The target is an ABM domain-containing protein from Hyphomicrobiales.

Target sequence: MFIAMNRFKVVKGEEAAFETVWSSRKTRLDEMNGFIAFRLLKGPEKEDHTLYSSHTTWASKEDFTAWTKSDQFRESHRNAGQPRATPMYLGHPEFEGFETVLSEANPHLPRQAAE

Starting antibody Fv, with heavy chain (HC) and light chain (LC) each numbered sequentially: VH: QVQLVQSGAEVKKPGSSVKVSCKASGYEFKYSYIHWVRQAPGQGLEWIGYIDVLYDSTEYNQKFKDKATITADESTNTAYMELSSLRSEDTAVYYCARFGYDSSYWGQGTLVTVSS VL: DIQMTQSPSTLSASVGDRVTITCSASSSVVIIHWYQQKPGKAPKLLIYTTSKLQSGVPARFSGSGSGTEFTLTISSLQPDDFATYYCHQDYIYPWTFGQGTKVEVK

In silico complex, binder last:
């Protein structure tokens, strides 16, 4: 299992606008082989930003790599690199990829545990 | 260790073009941004633009939009900048650079000399 | 475009002096970065996000400021600190540098 994260330093005061962009985005991830789940994570508040991360889970690194070269990827990210009149985050997003080397689950937890 | 290694110095005539290369190693090139910055002799730093390698998309300083063309080749981990219609004012050291949150990595610079 | 204006453009100083360099932005930025450059070499990041020291940078360097006014301070100048210093903003395109401040031997 491969986990891909892309970290954003969201300018304080832009958090709601940033989250709205992601919630309204059509990613087409559900069309991709090996795609498991997407999450947008809100992290700690810092002096000059609030940390966010996109978080995707894939069956394999190869499945993630195939997505990055797909038409679905290209189409859903067509405008992502274009300049904004009011930027929401500082600098560039930072990518981190993780291959799972150990996985444990609670065998007593119900599959659809309530939130 | 992150390294950016640029092509060697160039001497060009006015009206010609030059293509500077920047070969990256020590990190995942396809998930990165490669910037170009120039420094004319005895002058400060000027940001030219960048390429987002993953999206294959560019952003340019308006001053250089008709002068510079930035590209990348993911298969060779190499970014390029082509300067067209060279003039004597284009004589400078050209750097490629990678800017992170708490880090920056710069190529060694490429001197482009345009002699009239 | 955001202009970054440094003051002074050139500064003559002796080892042990306290050095202060200012950077003014033509409109509000969130943070800035400071770079050091020696002749014939690429710039080196000293301070990121206004006040945080890059790994391996001596504690005599400090940064402060907000909005449009920022400072770089060297508390006790050392021989290795004679160089040109640049402020940099990466908030609004085009990204811009200050014109530089050359710190030279008195």
């Amino acid at each position: 299992m491969f986990i891909a994260m892309n970290r954003f330093k969201v300018v304080k005061g832009e958090e709601a606008a940033f989250e709205t962009v992601w919630s309204s985005r059509k990613t087409r991830l559900d069309e991709m082989n090996g795609f498991i789940a997407f999450r947008l994570l809100k992290g700690p508040e810092k002096e000059d930003h609030t940390l966010y991360s996109s978080h995707t889970t894939w069956a394999s690194k190869e499945d993630f790599t195939a997505w990055t070269k797909s038409d679905q990827f290209r189409e859903s990210h067509r405008n992502a690199g274009q300049p904004r009149a009011t930027p929401m985050y500082l600098g560039h997003p930072e990518f981190e990829g993780f291959e799972t080397v150990l996985s444990e689950a609670n065998p007593h937890l119900p599959r659809q545990a309530a939130e | 260790q992150v390294q950016l290694v640029q092509s060697g110095a160039e001497v060009k005539k006015p009206g010609s073009s030059v293509k500077v290369s920047c070969k990256a190693s020590g990190y995942e090139f396809k998930y990165s941004y490669i910037h170009w910055v120039r420094q004319a002799p005895g002058q400060g730093l000027e940001w030219i633009g960048y390429i987002d390698v993953l999206y294959d998309s560019t952003e340019y300083n308006q001053k250089f939009k008709d002068k510079a063309t930035i590209t990348a080749d993911e298969s060779t981990n190499t970014a390029y900048m082509e300067l067209s219609s060279l003039r004597s004012e284009d004589t400078a050291v050209y750097y490629c650079a990678r800017f992170g949150y708490d880090s920056s990595y710069w190529g060694q610079g490429t001197l482009v000399t345009v002699s009239s | 475009d955001i202009q970054m204006t440094q003051s002074p453009s050139t500064l003559s100083a002796s080892v042990g002096d306290r050095v202060t360099i200012t950077c003014s932005a033509s409109s509000s930025v969130v943070i800035i970065h400071w770079y050091q450059q020696k002749p014939g070499k690429a710039p080196k990041l000293l301070i990121y996000t206004t006040s945080k020291l890059q790994s391996g940078v001596p504690a005599r360097f400090s940064g402060s400021g907000s909005g449009t006014e920022f400072t770089l301070t060297i508390s006790s100048l050392q021989p290795d600190d004679f160089a040109t210093y640049y402020c940099h903003q990466d908030y609004i395109y085009p990204w811009t540098f200050g014109q530089g401040t050359k710190v030279e031997v008195k």

Every structure and effect described here comes from a computer prediction, not a measurement.

## Candidate 1: HC Y33L

Does HC Y33L help or harm binding?

Result: It is predicted to harm it. In the parent sequence, this CDR-H1 tyrosine rests against target loop residues H92 and P93. With leucine, the antibody has no reliable modelled placement, so the new contacts can't be read. A flat ring may suit histidine and proline better than a branched side chain does. The mutation is dropped.

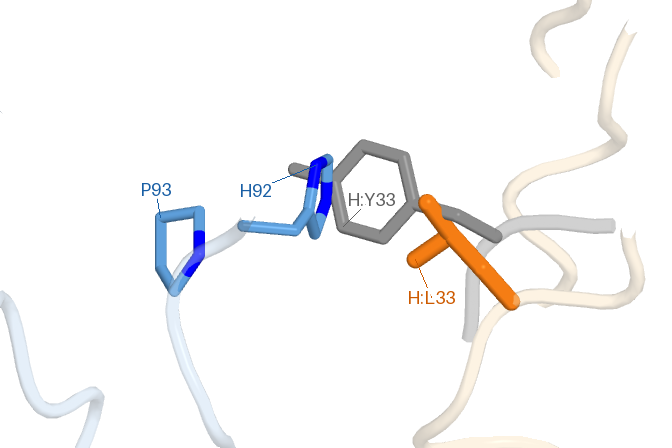
HC Y33L beside target H92 and P93, with the old side chain in gray, the new one in orange and target residues in blue. Throughout, dashed lines are the polar contacts of just the one model drawn; some don't hold up in repeat predictions, and the text doesn't count them.

## Candidate 2: HC Y101W

Is HC Y101W likely to make the antibody stickier toward the target?

Result: Yes, it is predicted to be much stickier. The CDR-H3 tyrosine touches target K9 and H49 and makes a backbone hydrogen bond to E94. Tryptophan keeps that bond and K9, leaves H49, and spreads across the target's strand residues R7, F8, L51 and E94. It also hydrogen bonds to the backbone of target H92.

The larger ring probably fits this patch well, covering the greasy stems of charged side chains while offering an NH as a donor. Elsewhere, LC D90 gains contact and a backbone hydrogen bond with target G91, and LC Y91 reaches target V11. This candidate becomes the parent sequence.

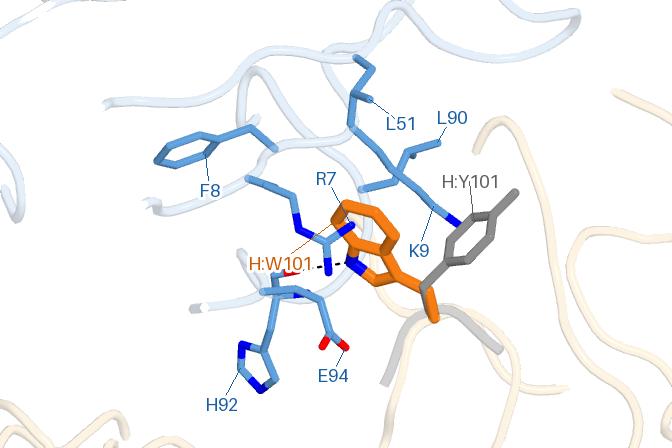
HC Y101W among target R7, F8, K9, L51, L90, H92 and E94.

## Candidate 3: HC Y31F and HC Y55I

In which direction do HC Y31F and HC Y55I together shift affinity?

Result: Upward; predicted affinity rises. In CDR-H1, HC Y31 hydrogen bonds to target K61 and touches F95. Phenylalanine gives up the bond and sits against both F64 and F95. In CDR-H2, isoleucine at HC 55 keeps target F73 and trades T68 for H77, while LC D90 loses some contact with target G91.

Both mutations remove a hydroxyl near aromatic target residues, which may improve the nonpolar fit, but neither can be credited alone. Both join HC W101 in the parent sequence.

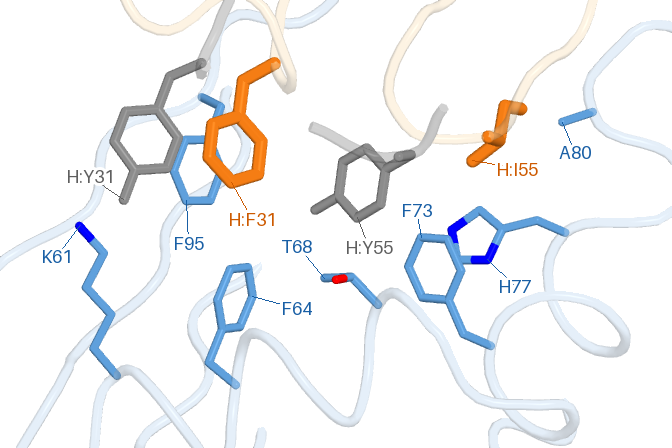
HC Y31F and HC Y55I with target K61, F64, T68, F73, H77, A80 and F95.

## Candidate 4: HC Y33D and HC E59P

Is binding diminished in the variant with HC Y33D and HC E59P?

Result: Yes, predicted binding is greatly diminished. Aspartate at HC 33 stays against target H92 and adds a hydrogen bond to it, but loses P93. In CDR-H2, HC E59 has no consistent partner, and proline only grazes target G81. Losing the ring could be costly, and proline could strain the backbone; the pair doesn't separate these possibilities. Neither mutation is kept.

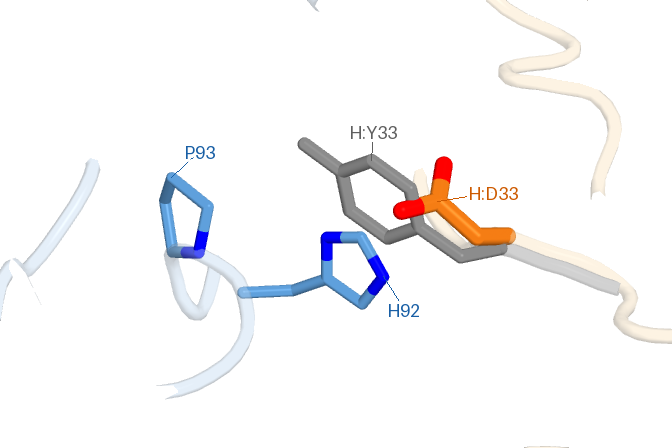
HC Y33D next to target H92 and P93.

## Candidate 5: HC F31I and HC Y50L

Should I prioritize HC F31I with HC Y50L when choosing which antibodies to make?

Result: No, deprioritize it; predicted binding falls sharply. HC F31 lies against target F64 and F95, and HC Y50, in CDR-H2, against H92. Neither replacement holds a lasting contact. The losses spread, as HC K30 and HC L54 let go of target T68 and HC I55 leaves F73. Being hydrophobic seems insufficient at one or both positions, perhaps because the smaller side chains lack a ring's reach and flat face. The parent sequence stays.

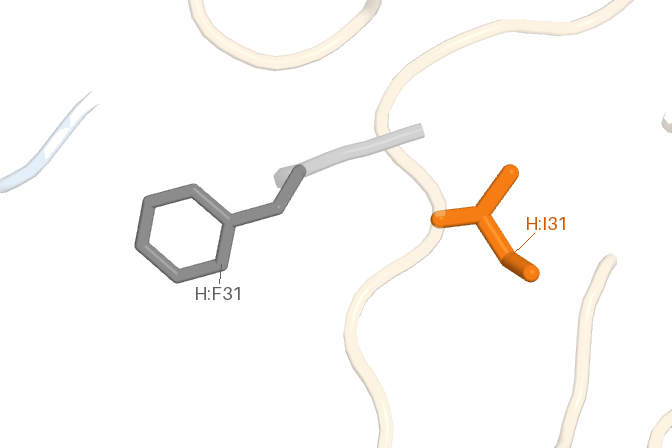
HC F31I, with the old antibody laid onto the new pose and no target residue close enough to be drawn.

## Candidate 6: HC I55D and HC W101Y

Do HC I55D and HC W101Y together help or harm binding?

Result: They are predicted to harm it badly. Aspartate at HC 55 loses target F73 and H77. Tyrosine at HC 101 falls back to target K9, H49 and the backbone bond with E94, giving up the broad strand contact and the bond to H92. The LC also loosens from target P87 and G91. A charge beside a phenylalanine is plausibly unwelcome, but its cost can't be separated here from that of removing tryptophan. Both are dropped.

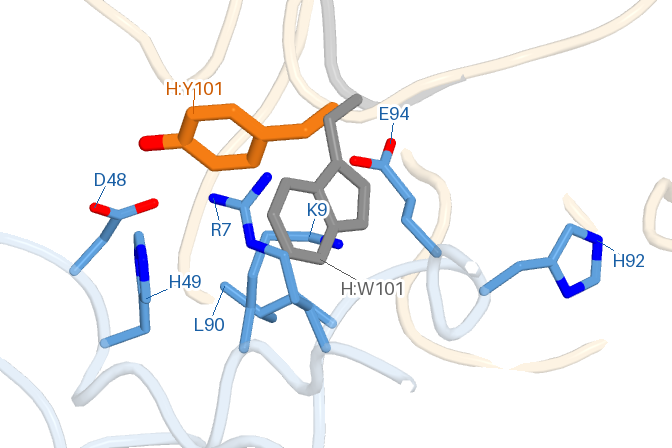
HC W101Y among target R7, K9, D48, H49, L90, H92 and E94.

## Candidate 7: HC Y33F and HC Y50F

Are HC Y33F and HC Y50F likely to make the antibody stickier?

Result: No, predicted binding is about unchanged. HC F33 still meets target H92 and P93, HC F50 still meets H92, and LC D90 regains some contact with target G91. The rings appear to do the work, with little need for the hydroxyls. The parent sequence keeps both tyrosines.

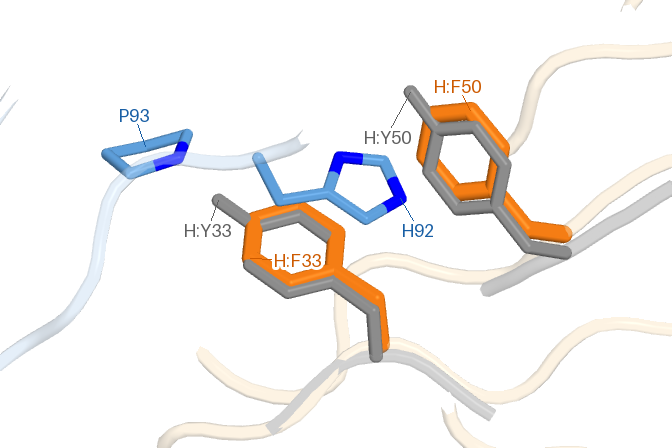
HC Y33F and HC Y50F around target H92 and P93.

## Candidate 8: HC Y50F

In which direction does HC Y50F alone shift affinity?

Result: Neither direction; predicted affinity holds steady. Either ring leans on target H92. This supports reading candidate 7 as two tolerated mutations, rather than a gain hiding a loss. The mutation is not carried forward.

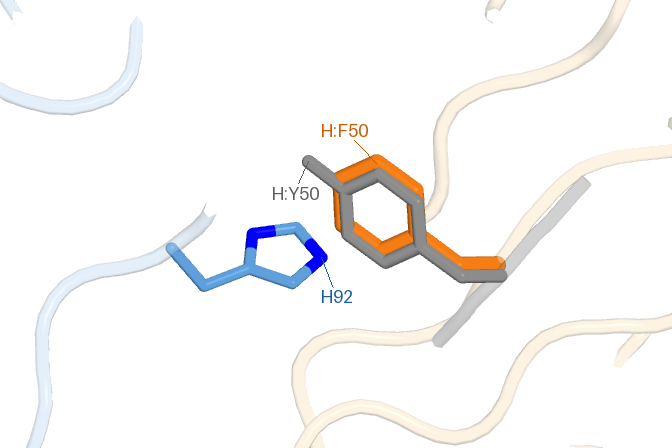
HC Y50F beside target H92.

## Candidate 9: HC W101Y

Is binding diminished in the HC W101Y variant?

Result: Yes, predicted binding is strongly diminished. Tyrosine keeps target K9 and the backbone bond to E94 and picks up H49, but loses R7, F8, L51 and the bond to H92. LC D90 and LC W95 also part from target G91.

This isolates the value of tryptophan, and suggests that it helps seat the neighboring LC loop. The reversal is enough for a large drop, so candidate 6 says little about HC I55D. HC W101 stays.

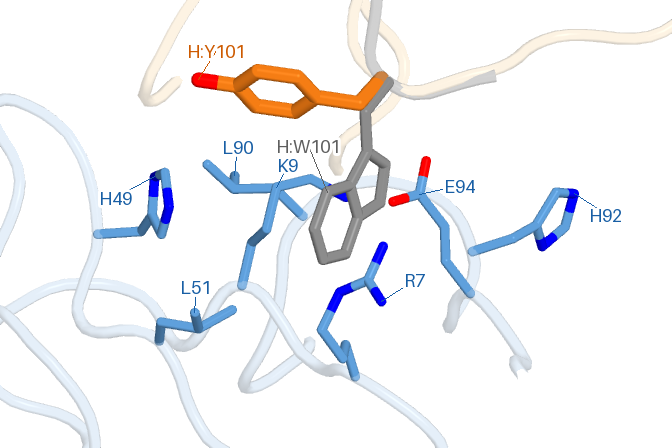
HC W101Y with target R7, K9, H49, L51, L90, H92 and E94.

## Candidate 10: LC V30H

Should I prioritize LC V30H?

Result: No particular reason; predicted binding is about the same. The CDR-L1 valine touches target L90, and histidine touches both L90 and V11. The added contact may be offset by placing a more polar group against two nonpolar residues. The parent sequence keeps valine.

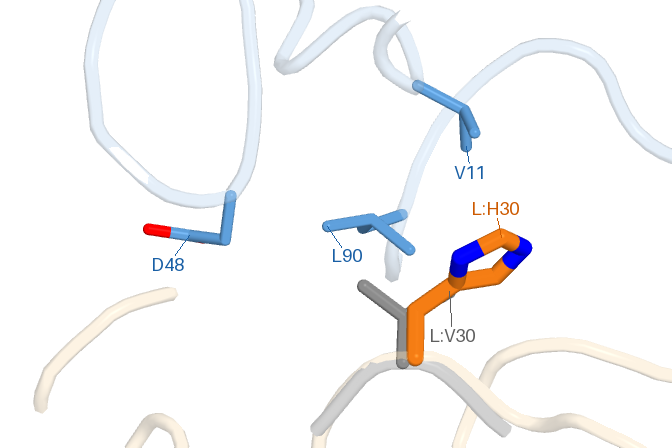
LC V30H near target V11, D48 and L90.

## Candidate 11: LC D90Y

Does LC D90Y help or harm binding?

Result: Neither, really, according to the prediction. This CDR-L3 residue bonds to target G91 backbone to backbone. Tyrosine preserves that bond and adds some contact with the same glycine. Because the bond uses main-chain atoms, side-chain identity probably matters less here. The mutation is left out.

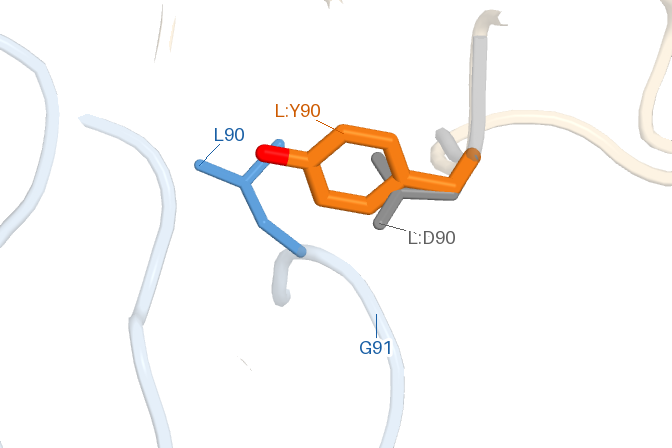
LC D90Y beside target L90 and G91.

## Candidate 12: HC Y33E

Is HC Y33E likely to make the antibody stickier?

Result: No, it is predicted to be less sticky. Glutamate reaches target H92 but loses P93, as aspartate did. With leucine also faring worse and phenylalanine tolerated, the simplest inference is that this position needs an aromatic face spanning both target residues. HC Y33 stays.

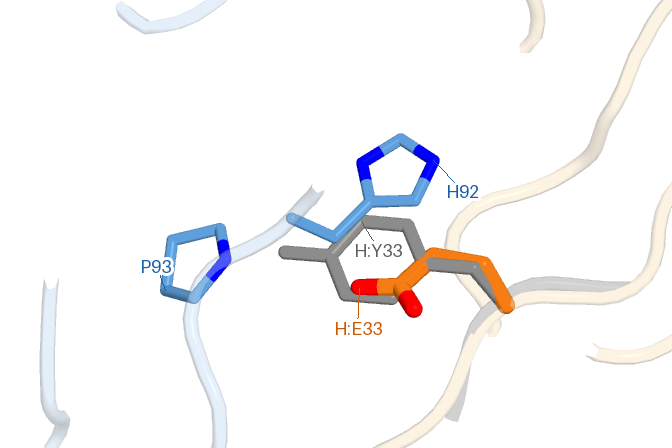
HC Y33E next to target H92 and P93.

## Candidate 13: HC F31Y and HC W101Y

In which direction do HC F31Y and HC W101Y together shift affinity?

Result: Downward; predicted affinity drops steeply. HC Y31 retains target F64 and F95, whereas HC Y101 again loses R7, F8, L51 and the bond to H92. It gains a hydrogen bond to target D48, and LC K52 forms a salt bridge with target E47, but these evidently don't compensate. Given candidate 9, losing tryptophan is the likely main cause. Neither mutation is kept.

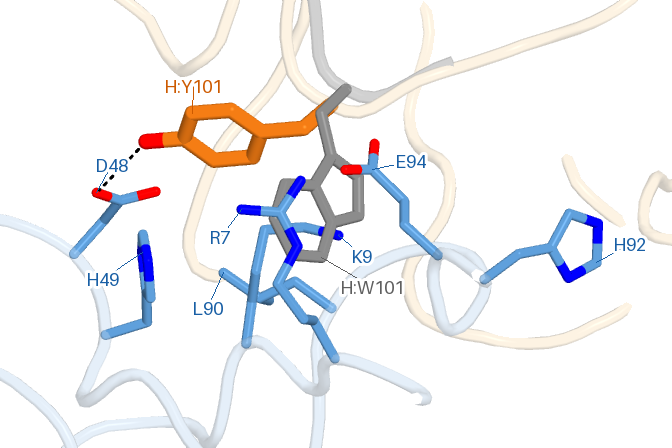
HC W101Y surrounded by target R7, K9, D48, H49, L90, H92 and E94.

## Candidate 14: LC T49M

Is binding diminished in the LC T49M variant?

Result: No, predicted binding is undiminished, though no better. The CDR-L2 threonine only brushes target K9 and D48, while the longer methionine settles against K9. HC W101 already contacts that lysine, so there may be little left to gain. The parent sequence is unchanged.

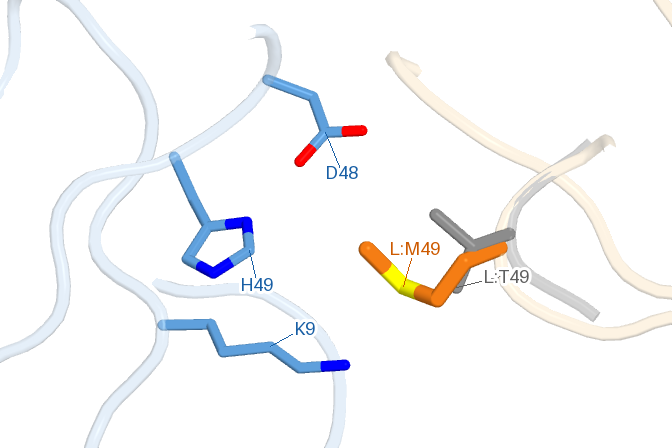
LC T49M near target K9, D48 and H49.

## Candidate 15: HC K30N and HC W101D

Should I prioritize HC K30N with HC W101D?

Result: No, deprioritize it; predicted binding falls a long way. Asparagine at HC 30, in CDR-H1, loses lysine's hydrogen bond to target T68. Aspartate at HC 101 forms salt bridges with target R7 and K9, but sits near the like-charged E94 and loses F8, L51 and the bond to H92. HC H35 and HC Y50 also lose their close fit against target H92, although HC F99 gains a backbone hydrogen bond to it.

Matching the target's positive charges seems a poor substitute for a broad ring, though HC K30N may share the blame. Both are dropped.

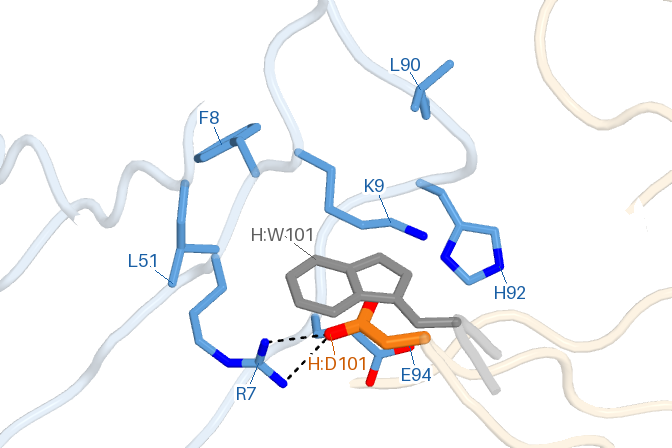
HC W101D among target R7, F8, K9, L51, L90, H92 and E94.

## Candidate 16: HC I55N

Does HC I55N help or harm binding?

Result: Neither, really; predicted binding stays level. Asparagine touches target F73 and H77 just as isoleucine does. The position therefore doesn't appear to require a hydrophobic side chain, and compact size may matter more. The parent sequence keeps isoleucine.

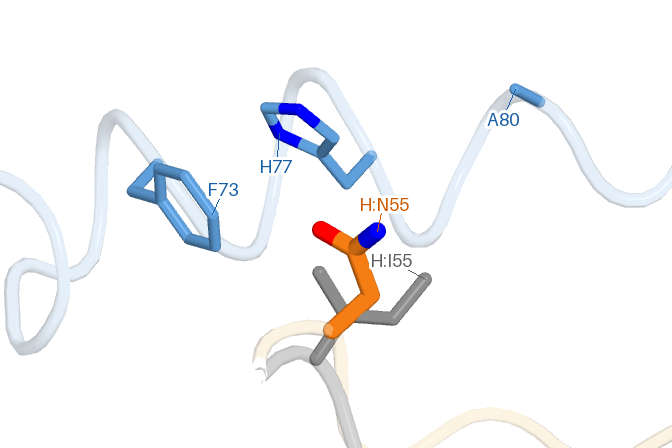
HC I55N beside target F73, H77 and A80.

## What this target wants

The best design is candidate 3, carrying HC Y31F, HC Y55I and HC Y101W. Its predicted binding is far better than that of the starting antibody, and the modelled interface is moderately confident.

Final sequence: VH: QVQLVQSGAEVKKPGSSVKVSCKASGYEFKFSYIHWVRQAPGQGLEWIGYIDVLIDSTEYNQKFKDKATITADESTNTAYMELSSLRSEDTAVYYCARFGWDSSYWGQGTLVTVSS VL: DIQMTQSPSTLSASVGDRVTITCSASSSVVIIHWYQQKPGKAPKLLIYTTSKLQSGVPARFSGSGSGTEFTLTISSLQPDDFATYYCHQDYIYPWTFGQGTKVEVK

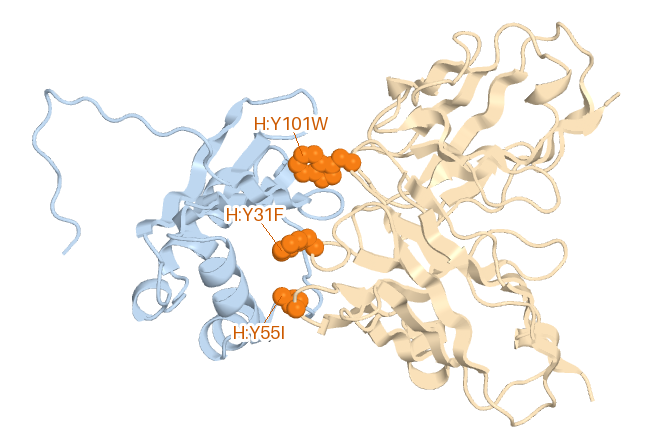
The whole final complex, with the target in pale blue, the antibody in pale orange and side chains that differ from the start as orange spheres.

Above all, the predictions favor tryptophan at HC 101, covering target R7, F8, K9, L51 and E94 and bonding to the backbone of H92. Around target H92 and P93, they favor an aromatic ring at HC 33 and probably at HC 50, where tyrosine and phenylalanine both serve. HC H35 and LC W95 complete the cluster around that histidine.

Toward the target's helices, the favored combination is phenylalanine at HC 31, facing F64 and F95, and a compact neutral residue at HC 55, facing F73 and H77, though the gain was only seen with both positions changed together. The LC holds the target loop around P87, L90 and G91, and the extra contacts from mutations at LC 30, 49 and 90 bring no predicted benefit.

The predictions argue against shrinking HC W101 or replacing the interface rings with aliphatic or acidic side chains, even when the swap offers a new hydrogen bond or salt bridge.